Q: The target is a bacterial glutathione S-transferase, with this sequence: MIELIYFDFNFWRADILRLCLSLGGIPFKYKRLARNSWPKEKKNFPFGQLPVLVIDNQMYAHTHTLARYCAKKSVLYDTNERKSLIIDQVLDWANEITNLVAPSIRAAMREKNLEKSKKLREEFVKNDLLNWFTYLEDLLNKSSKNKKFFTDNFSIADITAWRVIYWFTSGRLDMVEKSFIDKLPVLKKYYQGINNYDPLIRLKEFREITST

The starting design is a 72-residue minibinder: SQDELRKLSAALRKIIKAGAEILKKIAESGEPDSEKNIKIADAANKTIKIAAEPRFEVLELMWEYFEIYYND

Here is the predicted structure of the unmutated complex.
Amino acid sequence: MIELIYFDFNFWRADILRLCLSLGGIPFKYKRLARNSWPKEKKNFPFGQLPVLVIDNQMYAHTHTLARYCAKKSVLYDTNERKSLIIDQVLDWANEITNLVAPSIRAAMREKNLEKSKKLREEFVKNDLLNWFTYLEDLLNKSSKNKKFFTDNFSIADITAWRVIYWFTSGRLDMVEKSFIDKLPVLKKYYQGINNYDPLIRLKEFREITST
Amino acid sequence: SQDELRKLSAALRKIIKAGAEILKKIAESGEPDSEKNIKIADAANKTIKIAAEPRFEVLELMWEYFEIYYND
């Protein structure tokens, strides 16, 4: 039995794993760790980070590592070397865009400096937001003939790209206007297609994620 | 809800910004040390301080703020 451990809220890191496992019909236990216990328990997890998978009483960490494992189990990865490079670039892209927005959050939370936080968010929106989503659209255009899926077959790359686009178009990030996606018509149409992809949208997890 | 937390954080941000704009106008005035402007600056500073404390608590409850800060 696979156990997925994450925080008691929804975020792209664990959502892509549970959507992937559920799509593949792979049974797993989803343990939601209470936020107030995390500072005390952090040191007990590999690399001090979530998500983790527990498999045969062994803990494994890091989102990209776990996503590749889950995708192989669910037949949502690819044995073709070139297609696996495309999938891994999307997984890396997701972590990179997260790291680019993070400084504004750290300025607010760690430094208690709201003016620095605002300035860093303005810089992210001006310099990084459209640029990094343009990189994602460029990858789709180069790697996909059908523009429906990054490797022309549905994979963990599509779950990941969808979930991160959902985050950045949610209105949850101050100063990030969802209309930025209108400047990327191929990516916008792609995103709309994933939102209508029946195997994904029928999942309990998909409905839970999109209703909160 | 997370949307309610976001709205509360934005409201507190607007209060802080208004206070900061008042302080900027006083600093750029020809009479920053007048008795009137000293009292207005004091009120603005108090307003900023009072609003800032609960805003940090609200941010900590927001999912992406918690995840990115504490999972670091």

What site does it occupy?

A: One side of the site is rich in aromatic residues, including target Y6, F7, F9 and F11. Target I105 and M109 offer a second nonpolar surface, and several arginines lie in and around the site. The binder's third helix makes most of the contacts. All structures and binding changes here are computed predictions, with none measured experimentally. Each variant is compared with the parent, meaning the best design so far.

Q: In the third helix, binder F66 rests against target F7, F9 and R35. What does F66A do?

A: It gives a better predicted binder, which becomes the parent. A66 touches only target F9. Binder Y70 now reaches target F7, W63 meets target T212, and Y69 gains a backbone hydrogen bond to target R110, although I68 loses target T98 and W167. Removing the ring may let its neighbours settle more favorably.

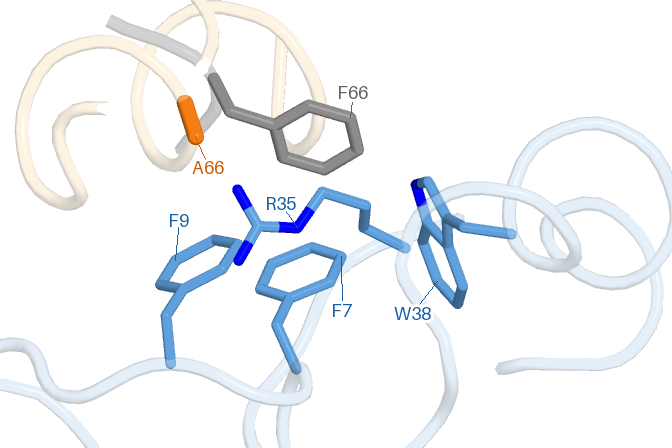
F66A beside target F7, F9, R35 and W38, with the old side chain gray, the new one orange and target residues blue. Only one of the repeated predictions is pictured each time, with dashes for its possible hydrogen bonds; the text goes by what most predictions agree on, which may be fewer bonds.

Q: Binder E67 hydrogen bonds to target Y6, forms a salt bridge with target R13 and lies against target F9 and F11. How does E67Y fare?

A: It comes out behind in the prediction. Tyrosine keeps target F9 and F11 and adds T98, I105 and W167, but both polar links disappear, as do backbone hydrogen bonds from binder N71 and D72. The added nonpolar contact apparently cannot replace them.

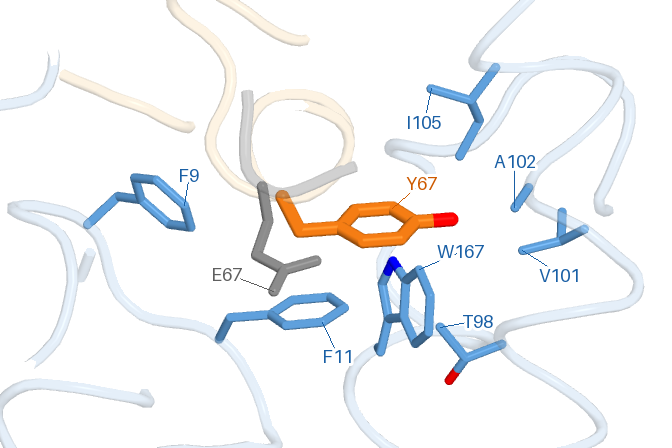
E67Y among target F9, F11, T98, I105 and W167.

Q: L59V/E67Q changes that same glutamate along with binder L59, which only grazes target A108 and M109 from the second helix. What happens?

A: The predicted loss is large, and the binder cannot be placed reliably. Glutamine has glutamate's shape without its charge, so losing the salt bridge to target R13 is a plausible cause, though L59V may contribute.

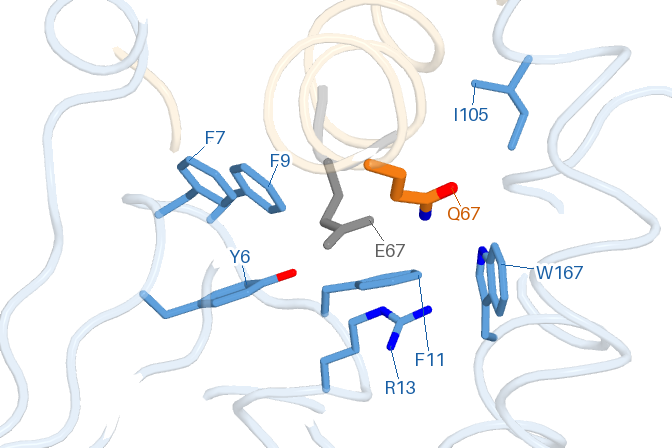
E67Q with target Y6, F9, F11 and R13.

Q: Binder E64, in the third helix, sits against target F11, W167 and R172. What about E64Y?

A: This is a far poorer predicted binder, with no dependable bound structure. A bulky, neutral ring may fit badly where an acid lay beside target R172.

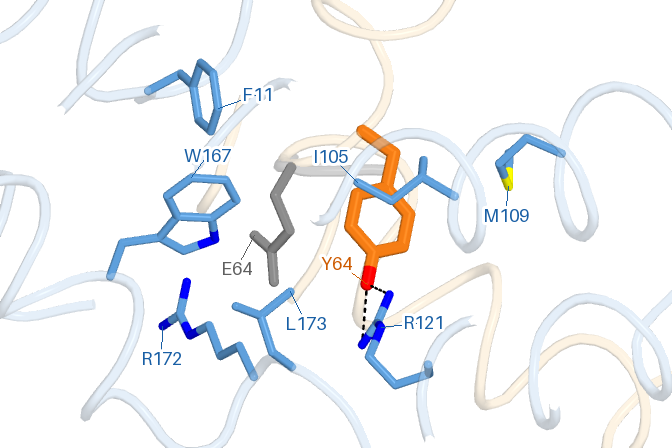
E64Y near target F11, W167 and R172.

Q: Near the binder's end, N71 touches target F7 and Q49. Its backbone hydrogen bonds to Q49, and its side chain to the backbone of target L50. What follows from N71L?

A: The predicted effect is strongly negative, and the binding position becomes uncertain. Leucine is similar in size, but its side chain cannot hydrogen bond, which suggests that the link to target L50 matters.

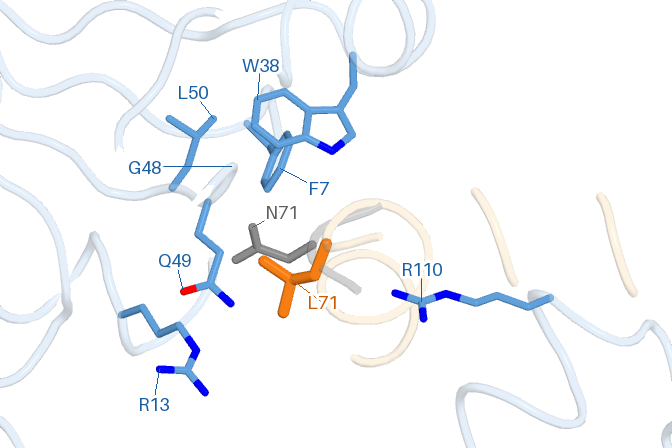
N71L beside target F7, Q49 and L50.

Q: Binder Y65 lies on target I105 and M109 and hydrogen bonds to target R121. How does Y65D/E67F do, with the glutamate that holds target Y6 and R13 also replaced?

A: It falls far behind in the prediction, leaving no trustworthy contacts to inspect. Putting charge on a nonpolar patch could hurt, as could removing it from polar partners, and the two effects cannot be separated.

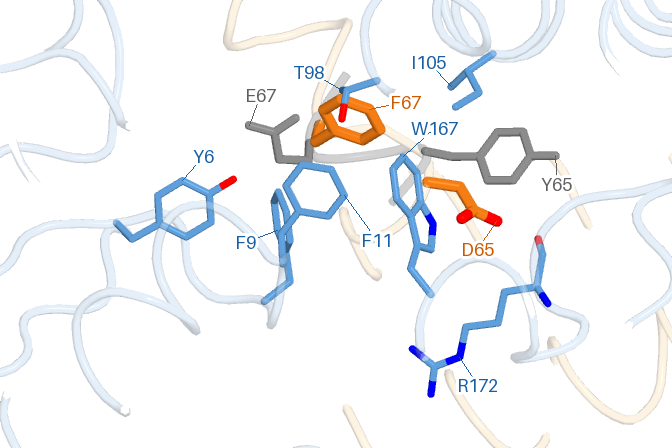
Y65D/E67F with target Y6, F9, F11 and I105.

Q: And Y65I/A66R? It replaces the same tyrosine, plus the binder alanine that touches target F9.

A: That brings a large predicted loss, with no clear placement on the target. Isoleucine cannot supply the hydrogen bond to target R121, and arginine restores bulk where trimming was favored. Either might be responsible.

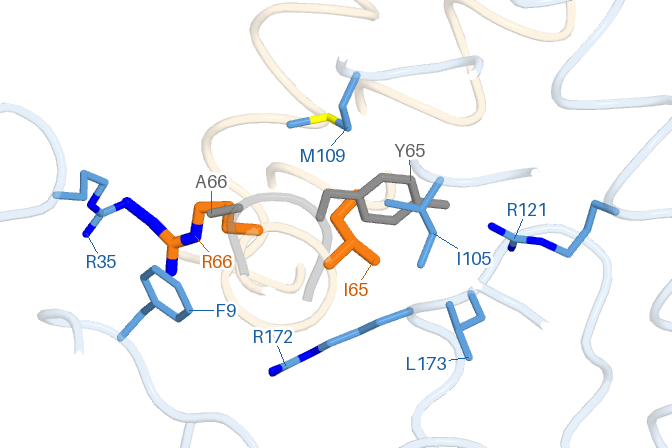
Y65I/A66R among target F9, R35, I105, M109 and R121.

Q: What does E64G do at the binder position facing target F11, W167 and R172?

A: It makes a much poorer predicted binder, whose bound arrangement is unresolved. Glycine removes the side chain and tends to loosen helices. Taken with E64Y, this suggests that glutamate's length and charge suit the spot.

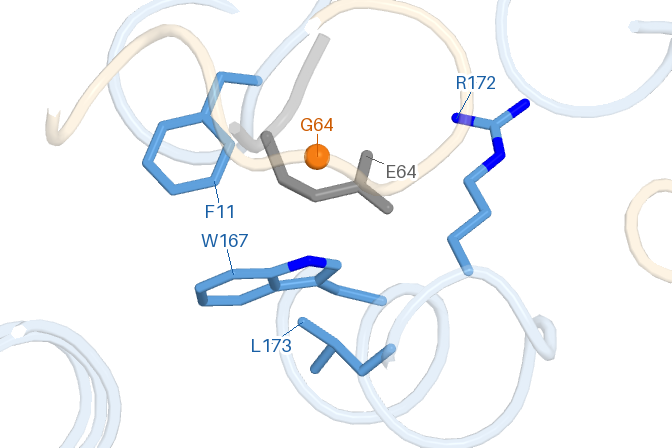
E64G with target F11, W167, R172 and L173.

Q: Binder K17, in the first helix, has no consistent contact with the target. What is the effect of K17D?

A: A large predicted gain, and this variant, which retains F66A, becomes the parent. D17 forms a salt bridge with target K118. Reversing the charge probably turns an unfavorable approach between two lysines into an attraction.

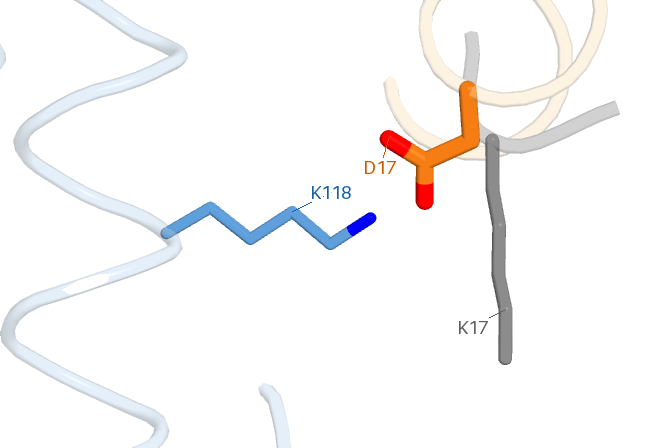
K17D and target K118.

Q: Binder N71 still meets target F7, Q49 and the L50 backbone. How does N71E compare?

A: It comes out far behind in the prediction, without a reliable model of the complex. Glutamate is polar but, like leucine, lacks asparagine's side-chain hydrogen bond donor, which the target backbone may need.

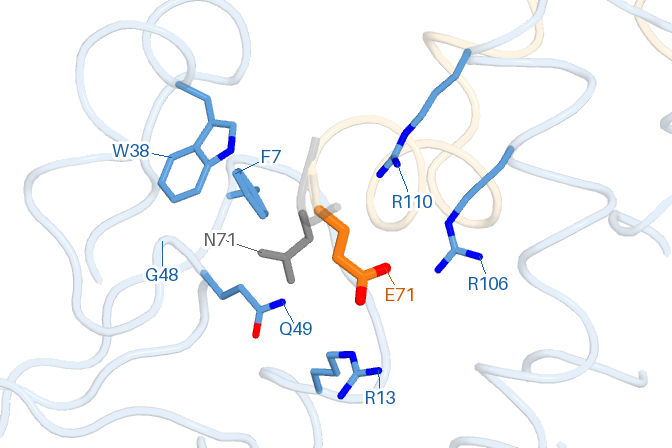
N71E near target F7, R13, W38 and Q49.

Q: Binder I68 nestles against target A102 and I105 from the third helix. What about I68V?

A: The predicted effect is negative. Valine touches the same residues, while binder E67 loses a contact that it makes with target F7 in the parent. The shorter side chain may fill the space less well, though the contacts do not establish that.

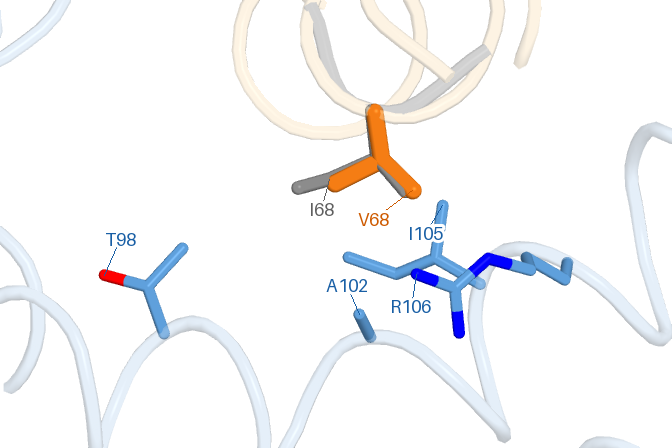
I68V beside target T98, A102, I105 and R106.

Q: In the second helix, binder R55 touches target L114 and pairs with target D174, while binder F56 meets target A108, K112 and L114. What does R55K/F56L do?

A: It comes out ahead in the prediction, and both edits join the parent. The new residues keep the same partners, and binder E60 gains a salt bridge to target K112. Smaller side chains may make room for that pairing, but neither edit can be credited alone.

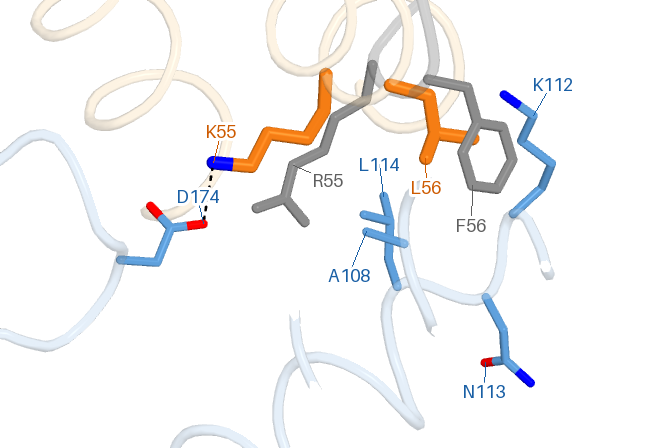
R55K/F56L with target A108, K112, L114 and D174.

Q: Binder Y70 contacts target F7, R35, W38 and P39, with a backbone hydrogen bond to W38. How does Y70E fare?

A: Predicted binding is about unchanged, so the parent keeps Y70. Glutamate loses target P39 but retains the rest and forms a salt bridge with target R35, which also gains a hydrogen bond from binder E60's backbone. The new polar links may offset the lost ring.

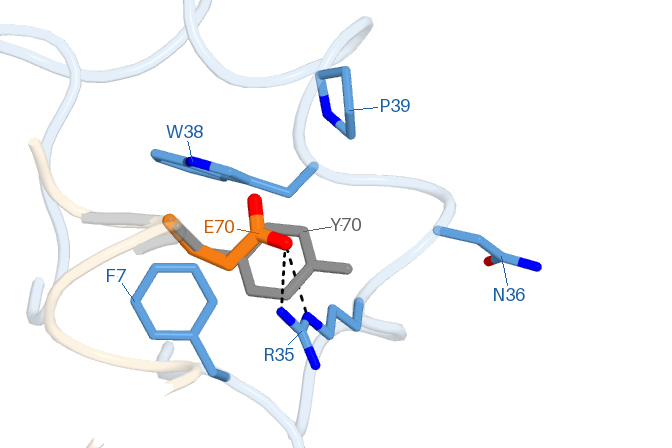
Y70E among target F7, R35, W38 and P39.

Q: Binder E60 touches target M109 as well as pairing with K112, and binder N71 holds target Q49 and L50. What happens with E60Y/N71K?

A: The predicted loss is large. Y60 keeps target M109 and makes a backbone hydrogen bond to target R35, but loses the salt bridge. K71 gives up asparagine's contacts and sits near the likewise positive target R13, while binder D72 loses its bridge to target R110. Repulsion and missing hydrogen bonds would fit the other N71 variants, though E60Y may share the blame.

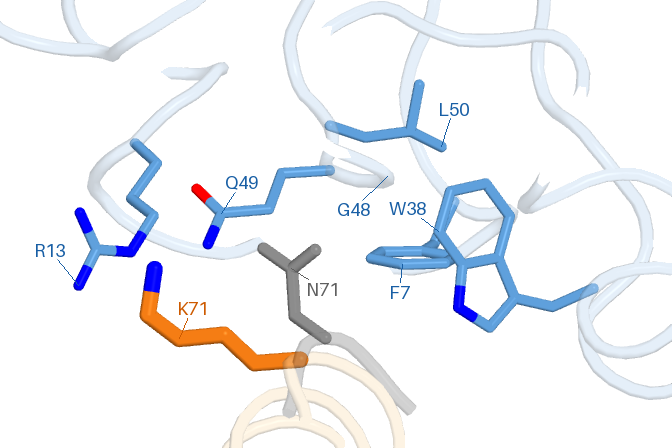
N71K near target F7, R13, Q49 and L50.

Q: Binder Q2, in the first helix, touches target R172. Binder Y65 now lies against target I105, M109 and L173, still bonded to R121. What about Q2M/Y65W?

A: It is a far poorer predicted binder. M2 keeps target R172, but W65 retains only target M109. Binder E60 also loses its salt bridge, and E67 its contact with target F7. A poor fit of the larger ring seems the likelier cause, although no variant isolates it.

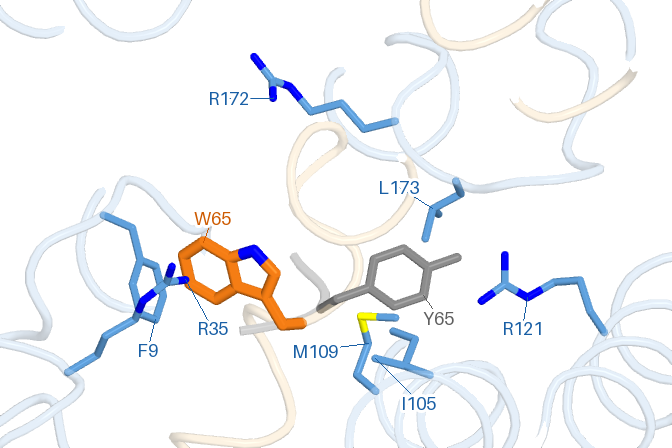
Y65W with target I105, M109, R121 and L173.

Q: Which design ranks highest overall?

A: The one carrying K17D/R55K/F56L/F66A, a far better predicted binder than the start, with a confidently modelled interface. Its sequence is: SQDELRKLSAALRKIIDAGAEILKKIAESGEPDSEKNIKIADAANKTIKIAAEPKLEVLELMWEYAEIYYND

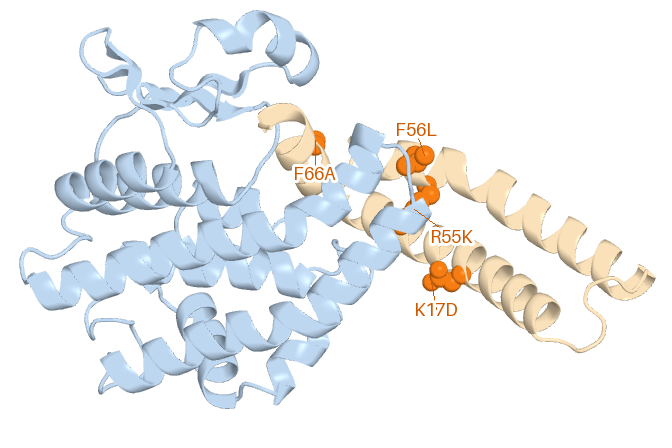
The whole final complex, with the target pale blue, the binder pale orange and side chains that differ from the start as orange spheres.

Q: What does this target want from a binder?

A: The predictions favor a third helix that places specific polar groups among nonpolar contacts: E64 beside target W167 and R172, E67 reaching target Y6 and R13, and N71 bonding to the target L50 backbone. They prefer isoleucine to valine at binder position 68 and alanine to phenylalanine at 66, while 70 accepts tyrosine or glutamate. Tyrosine appears to suit 65, though that evidence comes only from paired edits.

Elsewhere they favor an acid at binder position 17, facing target K118, and binder K55 together with L56. They argue against trading the central glutamates for aromatic rings, putting glycine at 64, removing the amide at 71 or bringing positive charge close to target R13.